# A nanobody against an NPP1-type protein from Phytophthora

A tryptophan lay on one of the target's strands, its broad ring within reach of the binder's loops. That target was a necrosis inducing-like protein of the NPP1 type from Phytophthora, and the binder was a nanobody of 121 residues. Every structure here was predicted, and every verdict on binding was computed from those structures rather than measured.

The target sequence: MLSLPHSTDAENSVVVFWDKANFAGNAVQVRRAFMGQTCYNDNVGKPSSITWKNLPTTGRFEGKSKIAFYSERSCKGIVKAWFTTGKDFPTNLALDGLNDNVKSFMLWQINEEPRVYQD

The starting nanobody: EVQLVESGGGLVKPGGSLRLSCAASGFTVSDYLMAWFRQAPGKEREFVSAIMEDGNTKYVDSVKGRFTISRDNAKNSLYLQMNSLRAEDTAVYYCAAVEFPRGSRYAKRYWGQGTLVTVSS

Folding the sequences together gives this model.
């Protein structure tokens, strides 16, 4: 049975939400020991692009993990996900149907029921 | 104090090349997200390229294959090699750095004063 990776370095694991496309403008960062399958309802403003650093990279999506962004709180609504190992950060959330409308996010590592986490 | 000083701008003919430099002080360039933006007259400042802390790079589509961002950690500097320049690349180019302070939920962005690149016959 594979061990499920999680962030063990809360000070270095970060998701950064930019209020303009292409990492322009002001940014809000969320730093945590991110747990898989856990929904985070942080207030991230109205982001148009997103970057991250030091997220868990291994899991059950082709051996990898994903990070998913949702249009509603509690990981509901429109969702799109990216591999955490990928170099293709969302540079323009309008092209993904999520511009200015990310209300929650989750690290997808396995296919189990999500948790809600509130900071 | 964080400071960013751009240099290397000038007048160049279409098809030519320039290398922009950004000397950083007050921080280590490899610890920050570093980027180039540009602003043409009458337009909003637009993203050109970024290099992440881990070395990954991103480019706006209009410059892919022509521009290369890099950094030199020993000289604490950021570079933009610009090849195959076009009239549309004429702009003031700005170096930017983004700090992600621990203990704050907000990032802080610093700007240089800019360097002018003019691409004209």
């Amino acid at each position: 049975m594979l061990s499920l990776p999680h962030s063990t370095d809360a000070e270095n694991s970060v998701v950064v939400f930019w209020d303009k496309a292409n990492f322009a403008g002001n940014a809000v960062q969320v730093r945590r020991a991110f747990m898989g399958q856990t929904c985070y309802n942080d207030n991230v403003g109205k982001p148009s692009s997103i970057t991250w650093k030091n997220l868990p990279t291994t899991g059950r999506f082709e051996g990898k993990s994903k990070i998913a962004f949702y249009s509603e709180r509690s990981c509901k609504g429109i969702v799109k996900a990216w591999f955490t190992t990928g170099k293709d950060f969302p540079t323009n959330l309008a092209l993904d149907g999520l511009n200015d409308n990310v209300k929650s996010f989750m690290l997808w590592q396995i296919n189990e029921e999500p948790r809600v986490y509130q900071d | 104090e964080v400071q960013l000083v751009e240099s290397g701008g000038g007048l160049v003919k279409p098809g030519g090349s320039l290398r922009l430099s950004c000397a950083a002080s007050g921080f280590t360039v490899s610890d920050y997200l570093m980027a180039w933006f540009r602003q043409a007259p009458g337009k909003e400042r637009e993203f050109v390229s970024a290099i992440m802390e881990d070395g990954n790079t991103k480019y706006v589509d209009s410059v892919k294959g022509r521009f290369t961002i890099s950094r030199d950690n020993a000289k604490n500097s950021l570079y933009l090699q610009m090849n195959s320049l076009r009239a549309e690349d004429t702009a003031v180019y700005y170096c930017a750095a983004v700090e992600f302070p621990r203990g704050s939920r907000y990032a802080k962005r610093y700007w240089g004063q800019g360097t002018l690149v003019t691409v004209s016959s």

Residues were numbered sequentially along each chain, without an antibody numbering scheme. In the starting model, the binder's Leu33, Val98 and Phe100 gathered around that tryptophan, Trp18. CDR3 ran along the target strand from Ala27 to Arg31, while CDR2 met the target loop around Lys87. Each variant was compared with its parent, the best design up to that point.

## CDR3 along the target's strands

Swapping in F100T left the nanobody a far stronger predicted binder. In CDR3, Phe100 had rested against the target's Val16 and Trp18. Threonine kept the backbone hydrogen bond to the target's Arg31, touched Val14, and added side-chain hydrogen bonds to Arg31 and Lys53. Elsewhere, the binder's Leu33, Arg102 and Arg109 gained contact with the target's Thr51, Arg31 and Trp18, respectively. A small hydroxyl-bearing residue probably suited these basic neighbours better than an aromatic ring did. This variant became the parent.

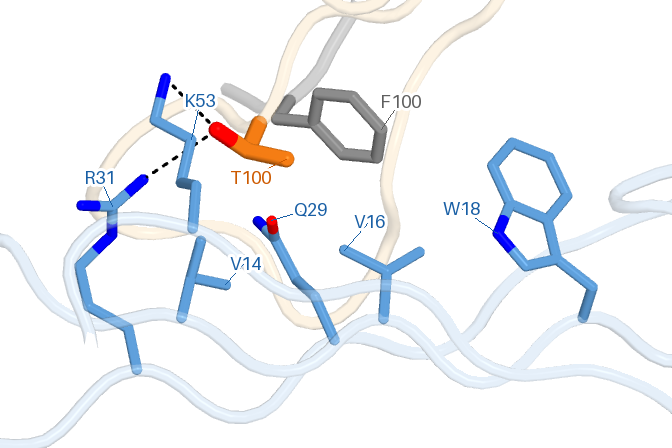
F100T among the target's Val14, Trp18, Arg31 and Lys53, with the old side chain in gray, the new one in orange and target residues in blue. Dashes in these pictures mark polar contacts in a single prediction; the text follows the consensus of the predictions, so the two can differ.

Carrying R105H, the nanobody was predicted to bind much less readily. At this CDR3 position, both residues lay against the target's Val28 and paired backbone to backbone with Gln29. Only arginine, however, hydrogen bonded to the backbone of the target's Asn43, which suggested that its long reach mattered. Arg105 stayed.

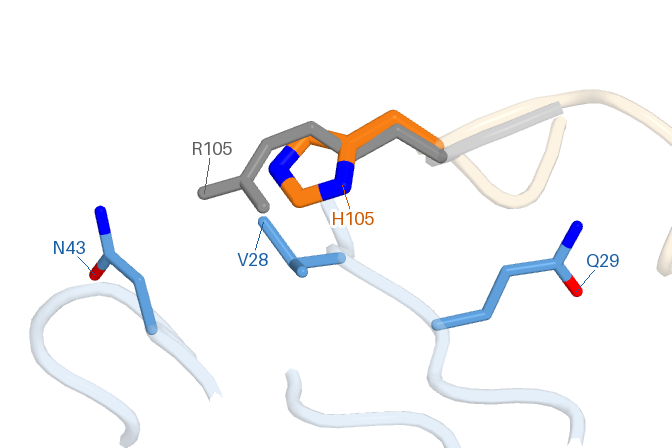
R105H beside the target's Val28, Gln29 and Asn43.

As for A107V, it left predicted affinity about where it was. Ala107 in CDR3 had shared a main-chain hydrogen bond with the target's Ala27. Valine lost that bond but nestled against the target's Val16, Trp18, Ala27 and Gln29. The added packing may simply have offset the lost pairing, and the parent kept alanine.

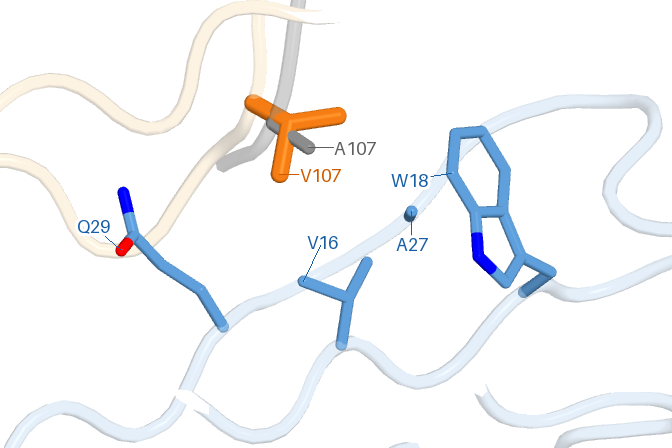
A107V with the target's Val16, Trp18, Ala27 and Gln29.

## The patch around the target's Phe23

With M52L in place, modelled binding was weaker than for the parent. Met52 in CDR2 had touched both Phe23 and Phe89 of the target, whereas leucine met only Phe89. The binder's Thr100 also lost a hydrogen bond to the target's Arg31. A flexible, unbranched methionine seemed to fit this aromatic surface better than the shorter, branched leucine, and Met52 was retained.

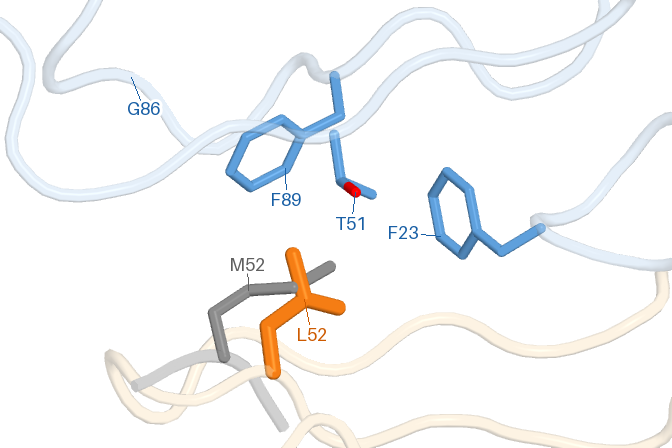
M52L near the target's Phe23, Thr51, Gly86 and Phe89.

The R109F variant's predicted grip was far looser than the parent's. Arg109, late in CDR3, had leaned on the target's Trp18 and Ala24 while hydrogen bonding to the backbone of Phe23 and Gly25. The variant could not be placed reliably, so its contacts were unknown. A phenyl ring offered no way to donate those bonds, a plausible reason for the drop, and the mutation was discarded.

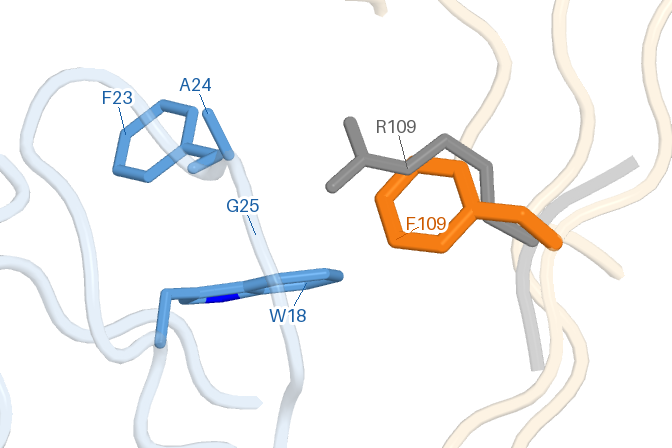
R109F with the target's Trp18, Phe23, Ala24 and Gly25.

## CDR3 beside the target's Gln29

S104T was computed to be unfavorable for binding. Serine and threonine made the same backbone hydrogen bond to the target's Gln29, so the contacts did not explain the difference. Perhaps branching so near the backbone disturbed the shape of CDR3. The parent kept serine.

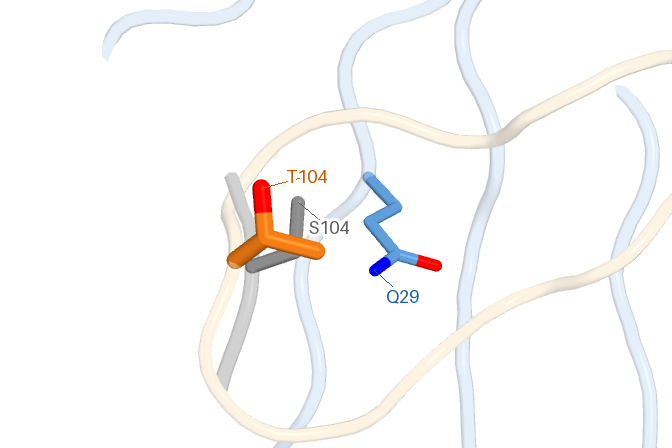
S104T next to the target's Gln29.

Swapping in S104R made for a far weaker predicted binder. Where serine had held the target's Gln29 through its backbone, the arginine variant gave no trustworthy pose. A long, charged side chain may have been hard to accommodate here, particularly with the target's Arg31 and Arg32 nearby. It was not carried forward.

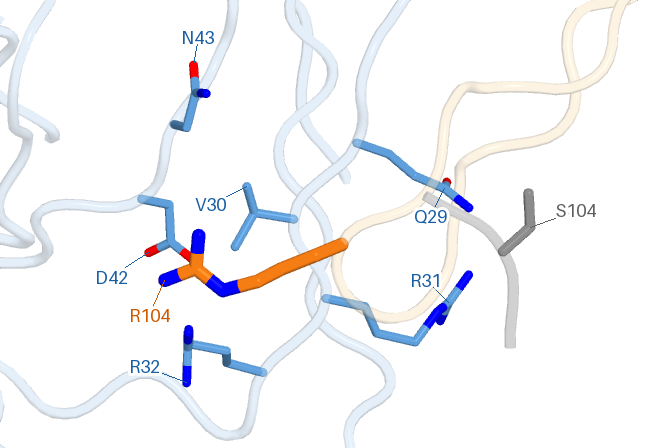
S104R laid onto the parent's pose, near the target's Gln29, Arg31, Arg32, Asp42 and Asn43.

Given R105V, the nanobody was expected to bind far less readily. Arginine had linked the target's Val28, Gln29 and Asn43, but the valine model was too uncertain to read. Like histidine, valine lacked arginine's length, which again pointed to the reach toward Asn43 as a likely requirement. The parent was unchanged.

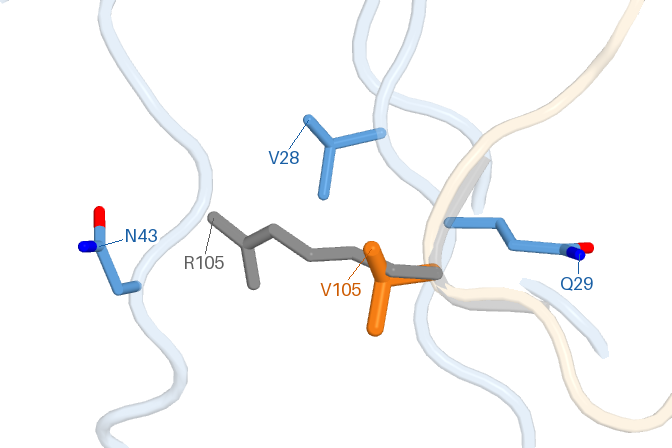
R105V with the target's Val28, Gln29 and Asn43.

## CDR2 and the loop around the target's Phe89

As for K58H, it improved predicted affinity. In the starting model, Lys58 of CDR2 had bonded to the backbone of the target's Lys87 and formed a salt bridge with Asp88, but in the parent it merely touched Thr91. Histidine settled against the target's Phe23 instead. A compact ring may have made a better partner for this aromatic patch than a mobile, charged chain. The new parent carried F100T/K58H.

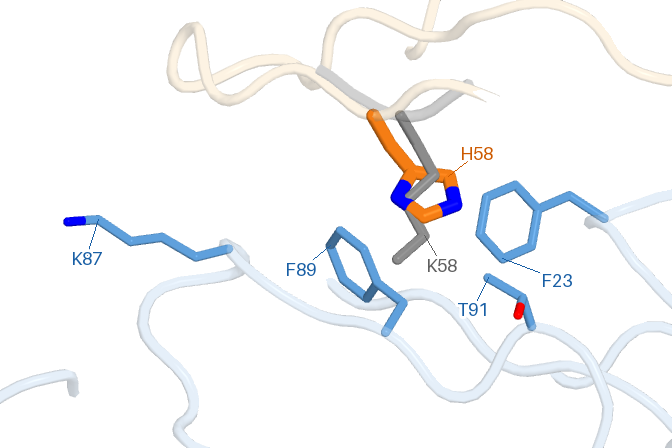
K58H among the target's Phe23, Lys87, Phe89 and Thr91.

## CDR3 from the target's Arg31 to Trp18

With T100E in place, computed binding was weaker than for this parent. Glutamate preserved the packing against the target's Val14 and Lys53 and the backbone bond to Arg31, and it replaced the hydrogen bond to Lys53 with a salt bridge. Yet the binder's Asn56 lost its packing against the target's Gly86, as did the binder's Arg109 against Ala24. The longer side chain may have shifted the nanobody at a cost that the charge pair did not repay. Thr100 stayed.

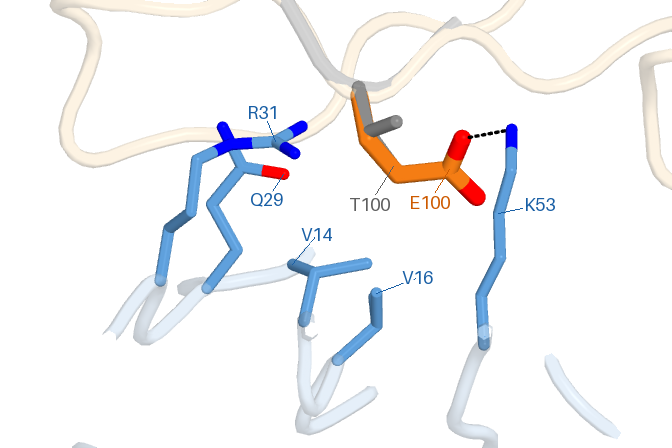
T100E with the target's Val14, Arg31 and Lys53.

The P101T variant's modelled hold was much looser than before. The backbone bond from position 101 to the target's Gln29 survived, and the binder's Thr100 now touched Gln29 too, but the binder's Tyr106 lost its backbone bond to that residue. Proline's ring had probably been holding CDR3 in a shape suited to the strand, and proline was kept.

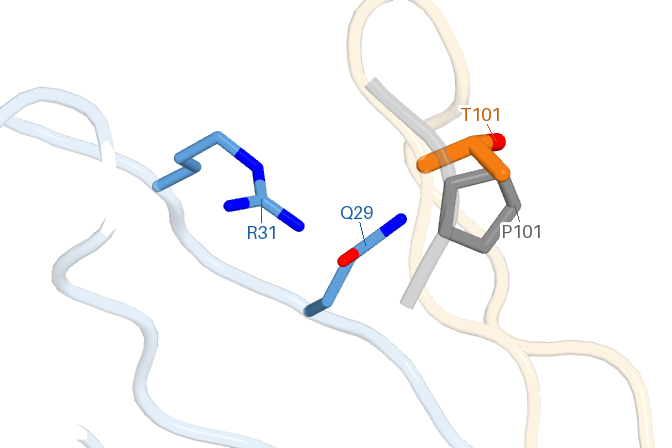
P101T beside the target's Gln29 and Arg31.

R109K was unfavorable for predicted binding. Lysine still lay against the target's Trp18 and bonded to the backbone of Phe23, but it gave up arginine's contact with Ala24 and its bond to Gly25. Positive charge alone was apparently not enough. Taken with R109F, this suggested a need for arginine's flat, forked head, which could bridge neighbouring backbone carbonyls. Arg109 remained.

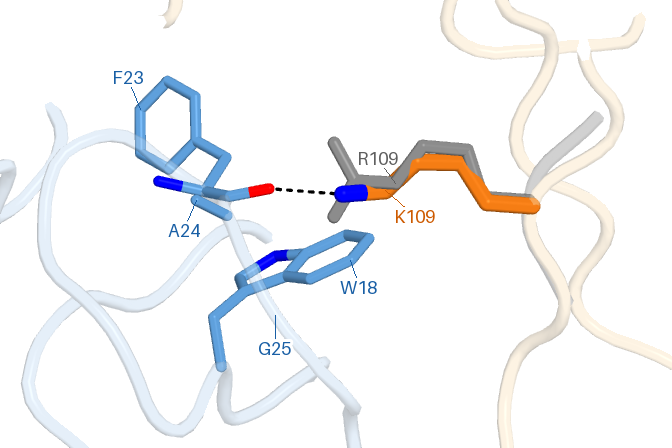
R109K near the target's Trp18, Phe23, Ala24 and Gly25.

Putting in S104N left a far weaker binder in the prediction. No dependable pose emerged, so the fate of the backbone bond to the target's Gln29 was unknown. Threonine, arginine and asparagine were all larger than serine and all fared worse, consistent with a tight spot in the loop. Serine was retained.

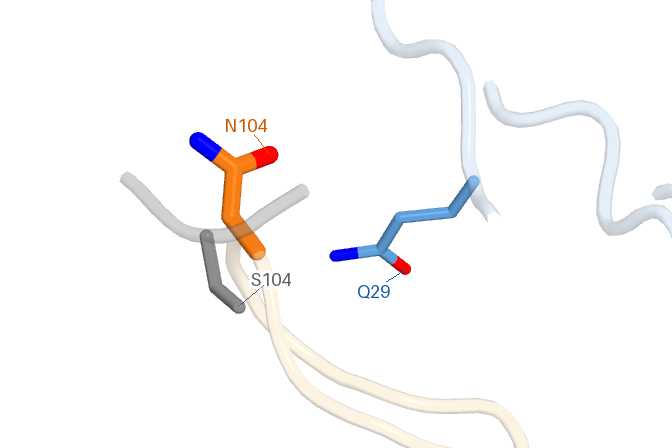
S104N next to the target's Gln29.

Bearing T100K, the nanobody was predicted to bind much less readily. Threonine had fitted among the target's Val14, Arg31 and Lys53, whereas the lysine variant could not be positioned with confidence. Extra length and a positive charge beside basic residues were the likely problems, and repulsion would account for lysine faring worse than glutamate. The mutation was dropped.

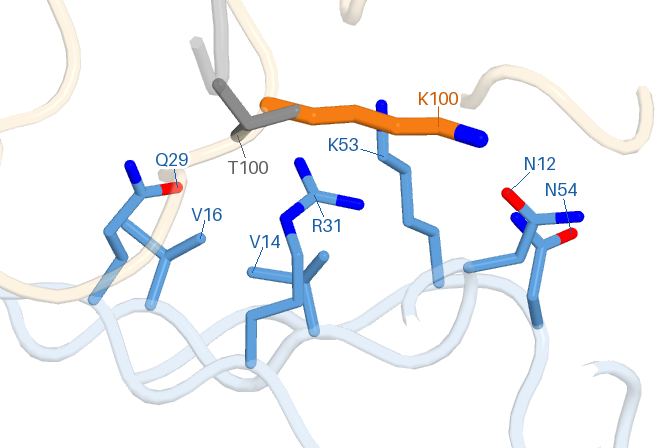
T100K laid onto the parent's pose, among the target's Asn12, Val14, Arg31 and Lys53.

R102Q, for its part, weakened predicted affinity. Arg102 had reached into a target loop, packing against Glu11, forming a salt bridge with it, and hydrogen bonding to its backbone and to Asn12. Glutamine kept only the contact with the target's Arg31, and the binder's Tyr106 lost its backbone bond to Gln29. Those losses seemed to outweigh any relief from removing a positive charge near Arg31, and arginine stayed.

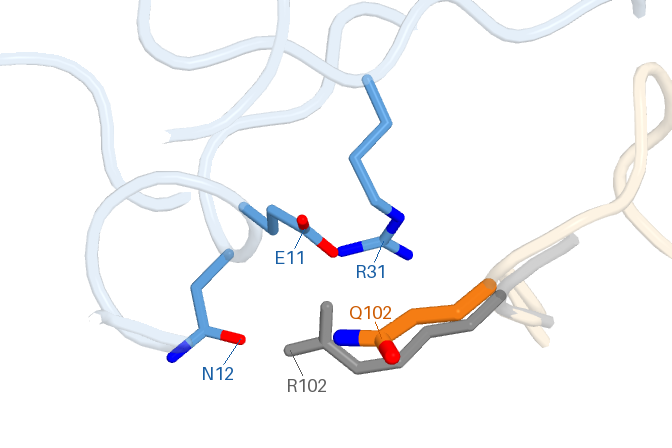
R102Q with the target's Glu11, Asn12 and Arg31.

With P101Y in place, expected binding was far weaker than for the parent. Proline had bonded through its backbone to the target's Gln29, while the tyrosine variant yielded no reliable arrangement to compare. Both a small polar residue and a large aromatic one had now done poorly here, supporting the idea that proline's rigidity mattered. Pro101 was kept.

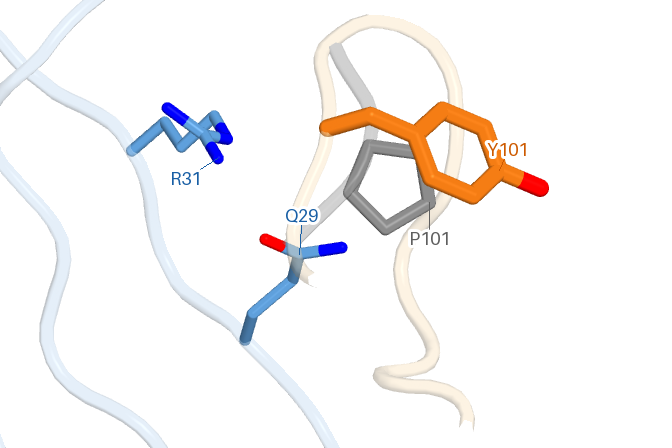
P101Y beside the target's Gln29 and Arg31.

## CDR1 near the target's Thr51

The L33M variant's predicted grip was tighter than the parent's. Leu33 in CDR1 had touched only the target's Thr51 in the parent, and methionine kept that contact while extending to Phe23. The binder's His58 also gained a hydrogen bond to the backbone of the target's Gly86. The longer, more pliable chain probably filled the space toward the aromatic ring better. This mutation was carried forward.

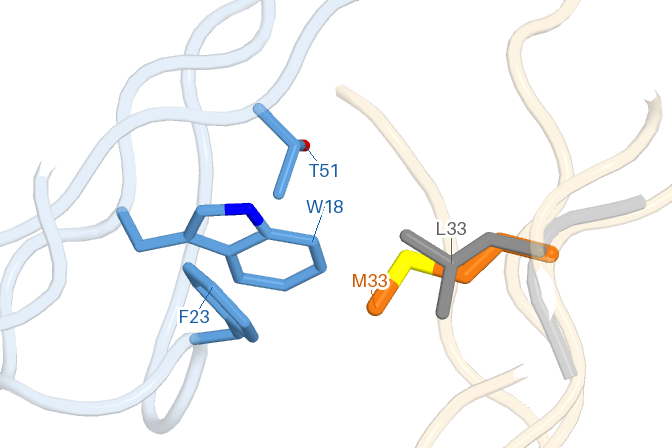
L33M with the target's Trp18, Phe23 and Thr51.

## The whole interface

The best design of the series was L33M/K58H/F100T. It was predicted to bind far better than the starting nanobody, and its interface was modelled with confidence.

Its sequence: EVQLVESGGGLVKPGGSLRLSCAASGFTVSDYMMAWFRQAPGKEREFVSAIMEDGNTHYVDSVKGRFTISRDNAKNSLYLQMNSLRAEDTAVYYCAAVETPRGSRYAKRYWGQGTLVTVSS

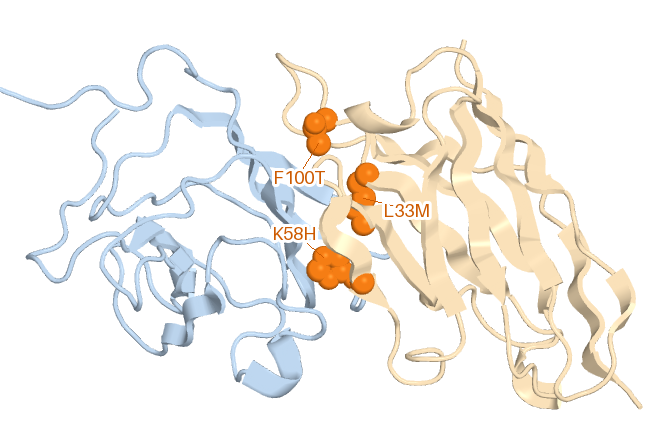
The whole final complex, with the target in pale blue, the binder in pale orange and the side chains that differ from the start as orange spheres.

So what did this target want from a binder? The predictions favored a CDR3 whose backbone followed the target strand from Ala27 to Arg31, with a rigid proline at binder position 101 and a small serine at 104. At 100 they favored a small, uncharged hydrogen-bonding residue, threonine, beside the target's Arg31 and Lys53. They also favored arginines that tied CDR3 to the surrounding target loops: Arg102 to Glu11 and Asn12, Arg105 to Asn43, and Arg109 across Trp18 to the backbone of Phe23 and Gly25.

Over the target's Phe23, Thr51 and Phe89, the models preferred flexible methionines at binder positions 33 and 52 and a histidine ring at 58. Back in CDR3, position 107 accepted alanine and valine about equally. The changes to avoid, by these predictions, were bulk or charge at 100, a larger residue at 104, the loss of proline at 101, leucine in place of either methionine, and the replacement of those anchoring arginines, even by lysine at 109.